Interviewer: The target is a bacterial Activator of Hsp90 ATPase homologue 1/2-like C-terminal domain-containing protein.

Target sequence: MTAPTLDSPRDTWDIDREIVLTRVYDHPIERVFAAWTEPEAITSWFSPAGFTCETLDCDIREGGLWRFVYNGPDGTRWGNRIFFLSIDPPRRLVMDHGSDTDDDPNRFRVTVTFDAQSNGKTVVSLRQLHPTTAQRDGAIGFGAVEIGNTTMDGLARYLDG

Starting minibinder: MENFRNWSEEELRAYFRSLKRIARANGLDASFFERLDGLEAPVEELRSYAKIAAGVLEELLREKRRAAR

Structure prediction before any mutation:
Amino acid sequence: MTAPTLDSPRDTWDIDREIVLTRVYDHPIERVFAAWTEPEAITSWFSPAGFTCETLDCDIREGGLWRFVYNGPDGTRWGNRIFFLSIDPPRRLVMDHGSDTDDDPNRFRVTVTFDAQSNGKTVVSLRQLHPTTAQRDGAIGFGAVEIGNTTMDGLARYLDG
Amino acid sequence: MENFRNWSEEELRAYFRSLKRIARANGLDASFFERLDGLEAPVEELRSYAKIAAGVLEELLREKRRAAR
Repeated sequence: MTAPTLDSPRDTWDIDREIVLTRVYDHPIERVFAAWTEPEAITSWFSPAGFTCETLDCDIREGGLWRFVYNGPDGTRWGNRIFFLSIDPPRRLVMDHGSDTDDDPNRFRVTVTFDAQSNGKTVVSLRQLHPTTAQRDGAIGFGAVEIGNTTMDGLARYLDG
Repeated sequence: MENFRNWSEEELRAYFRSLKRIARANGLDASFFERLDGLEAPVEELRSYAKIAAGVLEELLREKRRAAR
């Protein structure tokens, strides 16, 4: 499989294929954005509760890729591959996330937006766009909302540090 | 959370204005909702932003209630 592209960003808005997660962080937008884009940061916090993360390759730039393994609490190893499609500091990050295989039909687009609040906090909205409604529903059934929320809670812990 | 699948552009814009009003009434920063009120985008994008905006308001209100305890 070749790297995903942004050739159809307007085509990617489909509420029936989306999962949205939102958090407010008590940190300025530049710091919150850096936590997603600095290799030493994202590789340390971006994992669900109860999982550990082992980085195989990491190149965080537009067109770059991060390969990692989640080690689950039961010992199961989950290979992951994220392509960084757009990095627009400090407001927007677009990624394509799936398994560490070339033919994963379940890869999903992730758009992360960052909005500074006047009280110095940052709103982060994470939008997953799945290939079909059935795959979105399957991800929910697998626990994607719970998994995603514990990952975003991990970001808060990292930032509070 | 509201299901926005069949909402018209006008319903979505009225919703963004109502979120802005609710945020202000609760002493929250309304700037996120103000930007959406002014956003020119296809209705599909506005529906996605409505879902995002609902989540944002919920989190801002939750944080305010937690801080008040």

Every structure and outcome discussed here is a computational prediction, not a measurement.

What happens when the binder takes p.Phe4Leu/p.Val56Leu?

Designer: Predicted affinity falls sharply. Originally, the binder's loop residue Phe4 rests on target Ile15, while Val56 in helix 3 sits against target Thr22 and Val123. The variant has no reliable placement, so I can't say which swap is responsible.

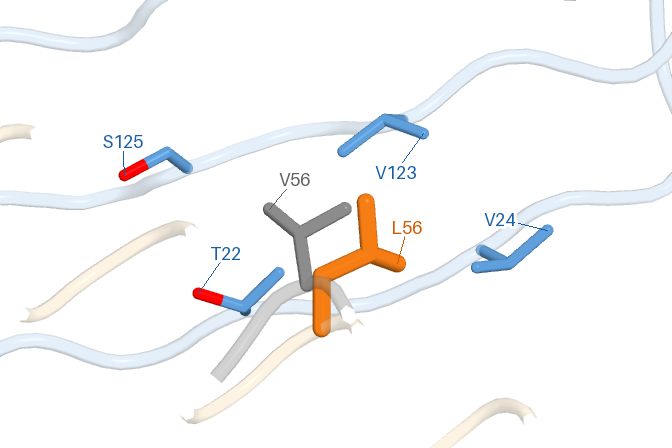
Binder p.Val56Leu near target Thr22, Val24 and Val123, with the old side chain gray, the new one orange and target residues blue. These views use one predicted model apiece and draw its polar contacts as dashes; the text counts only contacts that most of the models share.

Interviewer: What about p.Arg5Gln/p.Asp29Tyr?

Designer: It ranks far worse. In the binder's loops, Arg5 forms a salt bridge with target Asp16, and Asp29 hydrogen-bonds to target Ser118. Glutamine lacks the charge and tyrosine may be too bulky, though the variant's position is too uncertain to tell.

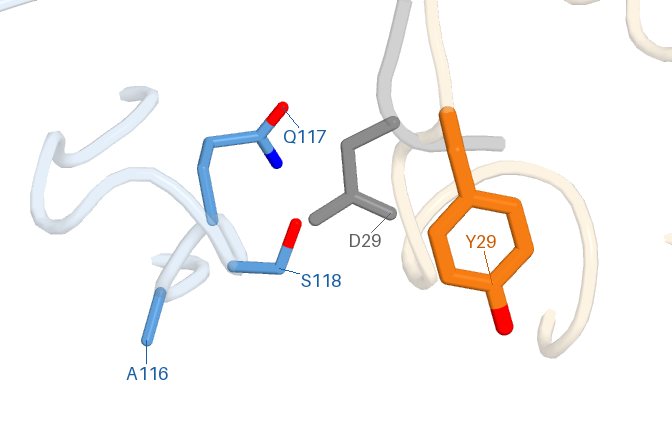
Binder p.Asp29Tyr, overlaid on the earlier pose, beside target Ala116, Gln117 and Ser118.

Interviewer: And p.Arg24Glu, in helix 1?

Designer: Predicted affinity is much lower, and no dependable pose emerges. Binder Arg24 has no stable contact with the target, so the contacts don't explain this.

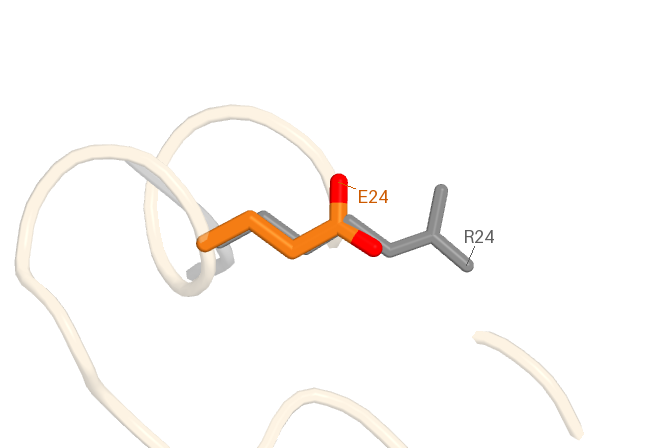
Binder p.Arg24Glu, with no target residue close enough to draw.

Interviewer: How does p.Lys51Arg/p.Glu59Trp fare in helix 3?

Designer: It ranks worse. Binder Lys51 touches target Ile15 and Val20 and hydrogen-bonds to the Glu18 backbone; arginine bonds to the Ile15 backbone instead and leaves Val20. Tryptophan trades target Thr22 for Val24, and binder Glu63 stops packing against target Lys121. The larger side chains may unsettle the helix.

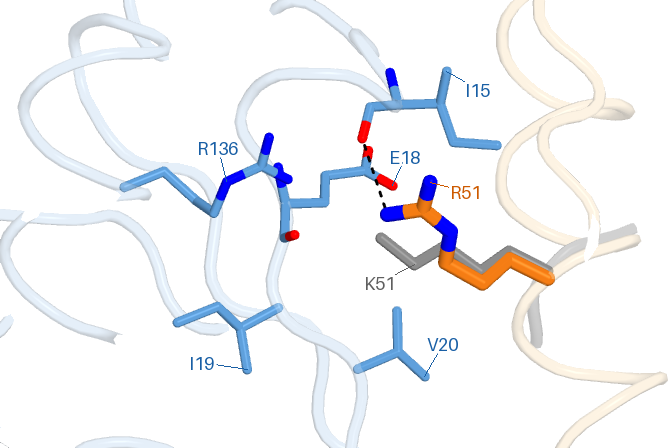
Binder p.Lys51Arg among target Ile15, Glu18, Val20 and Arg136.

Interviewer: The next step is p.Tyr49Ala/p.Glu63Arg.

Designer: Predicted affinity falls steeply, with no trustworthy pose. In helix 3, alanine removes a ring that lies against target Trp13, and arginine turns the salt-bridge partner of target Lys121 into a like charge. Either could be costly.

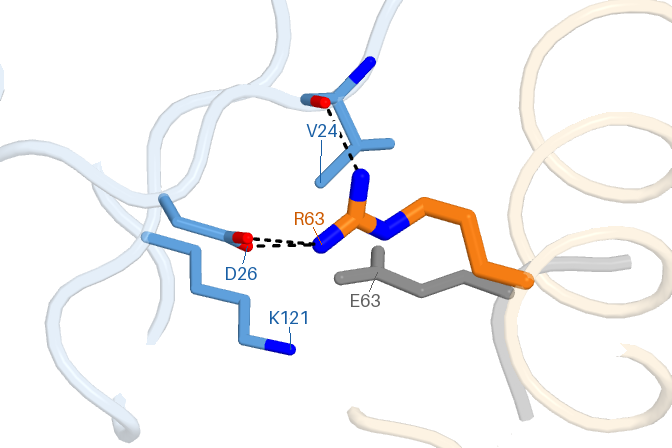
Binder p.Glu63Arg near target Val24, Asp26 and Lys121.

Interviewer: What does p.Ala67Glu do?

Designer: Predicted affinity rises, and this variant replaces the start as the incumbent. Binder Ala67, near the end of helix 3, has no lasting target contact. Glutamate reaches target Lys121 and forms a salt bridge, which probably accounts for the gain.

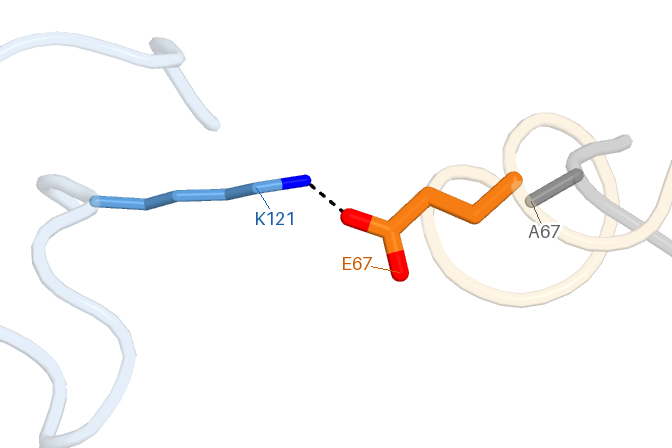
Binder p.Ala67Glu beside target Lys121.

Interviewer: And p.Arg35Ser/p.Leu39Ile on that incumbent?

Designer: It ranks far worse. Neither position, in helix 2 and the following loop, holds the target steadily before or after, although Arg35 pairs with target Asp115 in the starting model. Elsewhere, binder Ser48 and Tyr49 leave target Trp13, while Ser48 and Ile52 meet target Arg127. That suggests an indirect shift of helix 3.

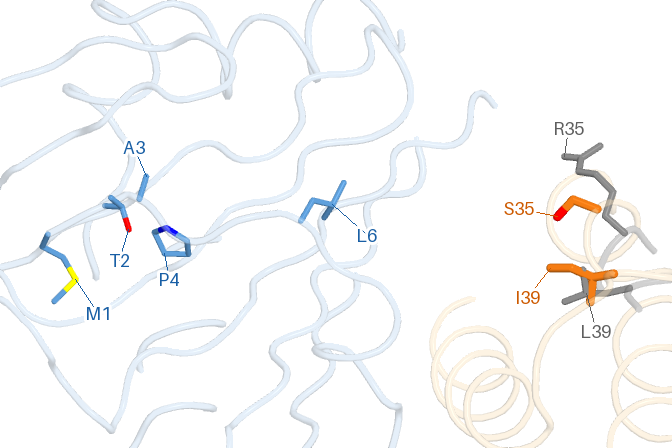
Binder p.Arg35Ser/p.Leu39Ile with target Met1, Thr2, Ala3, Pro4 and Leu6.

Interviewer: What comes of p.Arg47His/p.Leu60Ile?

Designer: A much lower predicted affinity. In the incumbent's helix 3, Arg47 lies against target Ile15, and Leu60 against target Val24 and Val123. The new shapes may fit these nonpolar surfaces poorly, but the variant can't be placed with confidence.

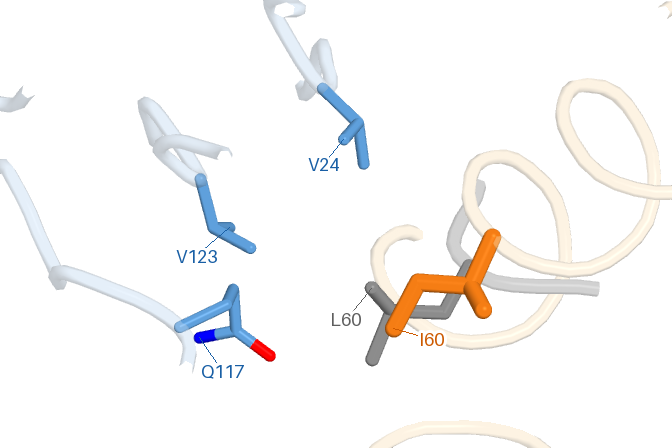
Binder p.Leu60Ile near target Val24, Gln117 and Val123.

Interviewer: How about p.Ser31Thr/p.Glu40Arg?

Designer: Predicted affinity is essentially unchanged, so the incumbent stays. In helix 2, threonine touches target Gln117 where serine has no regular partner, and loop position 40 stays unengaged. Binder Asp29 and Glu59 also gain contacts, with target Asn119 and Arg23, so added contacts need not mean a better rank.

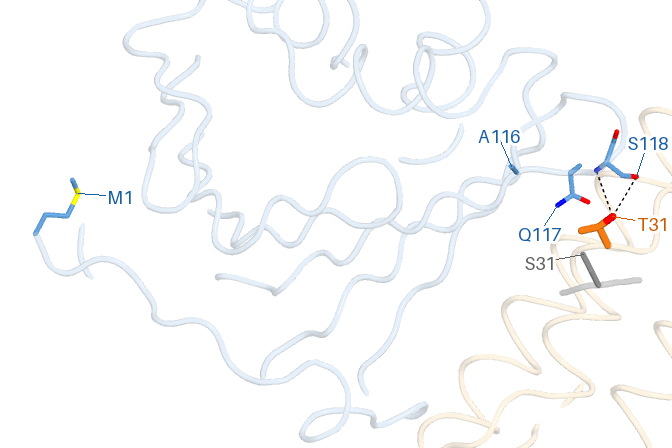
Binder p.Ser31Thr beside target Ala116, Gln117 and Ser118.

Interviewer: Where does p.Ser48Ala/p.Val56Ala land?

Designer: It ranks far worse and has no convincing pose. Binder Ser48 touches target Trp13 and hydrogen-bonds to Glu18, while binder Val56 meets target Val123. The alanines strip both a hydroxyl and nonpolar bulk from helix 3, and either loss could matter.

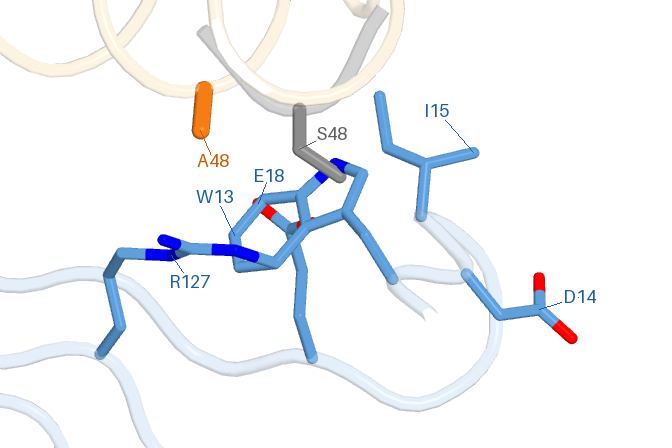
Binder p.Ser48Ala near target Trp13, Glu18 and Arg127.

Interviewer: What happens with p.Leu12Ala/p.Gly55Ser?

Designer: Predicted affinity is higher, and both swaps join the incumbent. Gly55 in helix 3 only grazes target Thr22, whereas serine packs against it and hydrogen-bonds through both side chain and backbone. Binder Arg5 also gains target Ile15, and binder Glu44 gains Trp13. A small hydroxyl plausibly suits the threonine, but Ala12 in helix 1 may contribute, even though that position has no steady contact before or after.

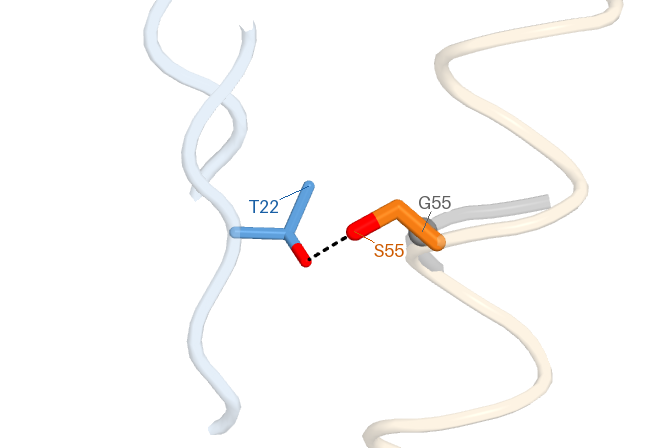
Binder p.Gly55Ser beside target Thr22.

Interviewer: And p.Glu59Thr, one turn along?

Designer: Predicted affinity falls. Threonine keeps glutamate's contacts with target Thr22 and Arg23, but binder Ser55 loses its packing and backbone hydrogen bond to Thr22, and binder Leu60 leaves target Val24. Threonine branches close to the backbone and suits helices less well, which may disturb its neighbors.

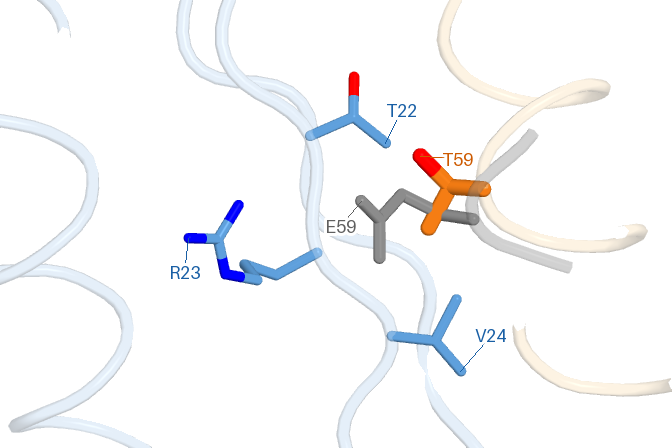
Binder p.Glu59Thr with target Thr22, Arg23 and Val24.

Interviewer: How does p.Phe4Pro/p.Phe32Tyr compare?

Designer: It ranks better and becomes the incumbent. Proline still touches target Ile15, and tyrosine in helix 2 still lies against target Asp115. Binder Lys51 even loses its contacts with target Glu18 and Val20, so the contacts don't explain the gain. Proline might stiffen the loop, or tyrosine might better suit a polar neighbor.

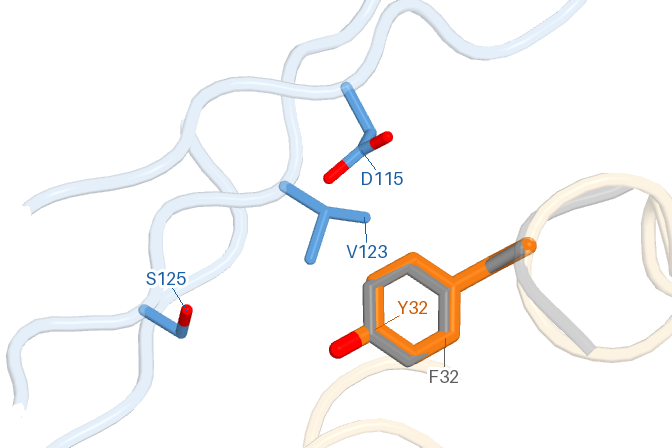
Binder p.Phe32Tyr near target Asp115, Val123 and Ser125.

Interviewer: The next step is p.Leu60Arg/p.Glu63Lys.

Designer: Predicted affinity falls a long way, and the binder sits differently. In the incumbent, both residues touch target Val24, and Glu63 pairs with target Lys121. The new positive side chains instead form salt bridges with target Glu62 and Asp88. They probably suit the original patch, a valine beside a lysine, poorly.

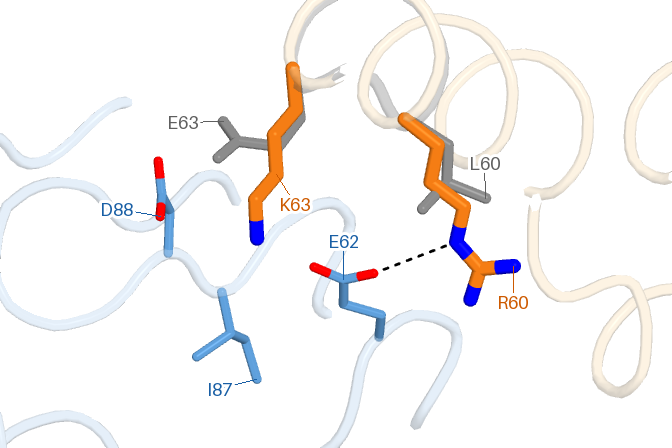
Binder p.Leu60Arg/p.Glu63Lys, with the old binder overlaid on the new pose, near target Glu62, Ile87 and Asp88.

Interviewer: What about p.Glu44Arg/p.Arg47Lys?

Designer: That ranks far worse. Both helix 3 positions behave as before, with 44 against target Trp13 and 47 just brushing Ile15. However, binder Arg5 loses target Ile15, binder Ser48 and Tyr49 lose Trp13, and Ser48 and Ile52 pick up target Arg127. This echoes p.Arg35Ser/p.Leu39Ile, suggesting that packing around Trp13 matters.

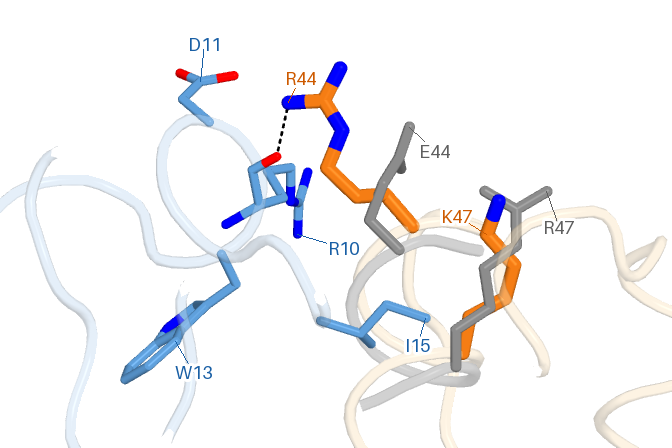
Binder p.Glu44Arg/p.Arg47Lys with target Arg10, Asp11, Trp13 and Ile15.

Interviewer: And p.Leu60Ile on its own?

Designer: Predicted affinity is lower. Leucine rests on target Val24, while isoleucine meets Val123 instead. Since the two match in size and are both nonpolar, shape is the likely cause.

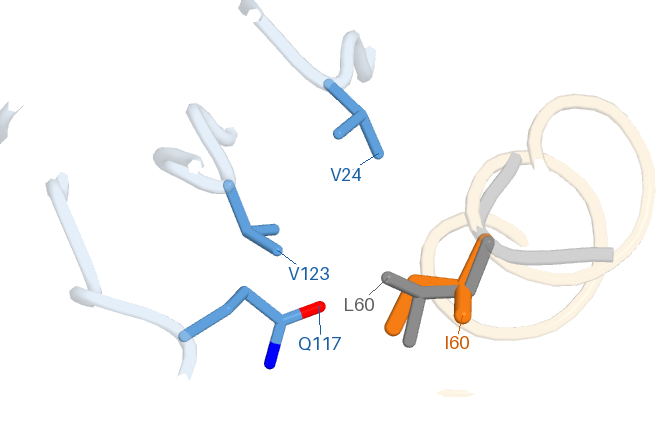
Binder p.Leu60Ile beside target Val24, Gln117 and Val123.

Interviewer: Which design is best overall?

Designer: The incumbent carrying p.Phe4Pro/p.Leu12Ala/p.Phe32Tyr/p.Gly55Ser/p.Ala67Glu. It ranks far better than the start, and its interface is confidently predicted.

Its sequence: MENPRNWSEEEARAYFRSLKRIARANGLDASYFERLDGLEAPVEELRSYAKIAASVLEELLREKRREAR

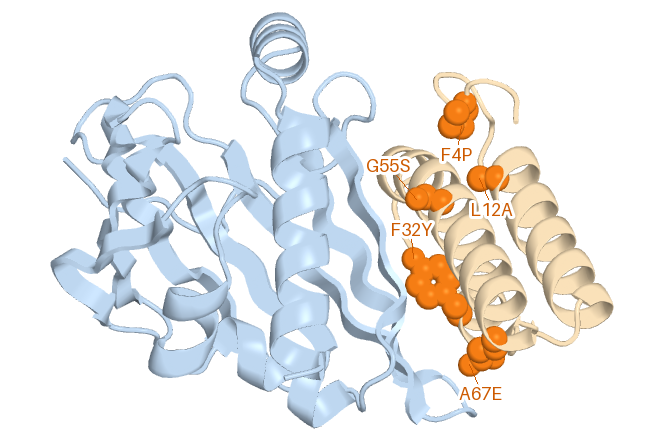
The whole final complex, with the target pale blue, the binder pale orange and side chains that differ from the start as orange spheres.

Interviewer: So what does this target want from a binder?

Designer: The predictions favor a helix lying along its strands. At one end, binder Glu44, Glu45, Ser48 and Tyr49 gather around the target's loop residue Trp13, with the serine hydrogen-bonding to target Glu18. Further along, nonpolar Ile52, Val56 and Leu60 cover target Val20, Val123 and Val24, and small, polar Ser55 meets target Thr22. At the far end, acidic Glu63 and Glu67 pair with target Lys121.

Outside that helix, the favored design sets Pro4 on target Ile15, positive Arg5 and Arg35 against target Asp16 and Asp115, the Tyr32 ring against Asp115 too, and Asp29 in hydrogen bonds with target Ser118.

The predictions disfavor threonine at binder position 59, isoleucine at 60 and, for unclear reasons, glutamate at 24. They also argue against positive charge facing target Lys121 and against loosening the packing on Trp13, though that evidence comes from paired swaps.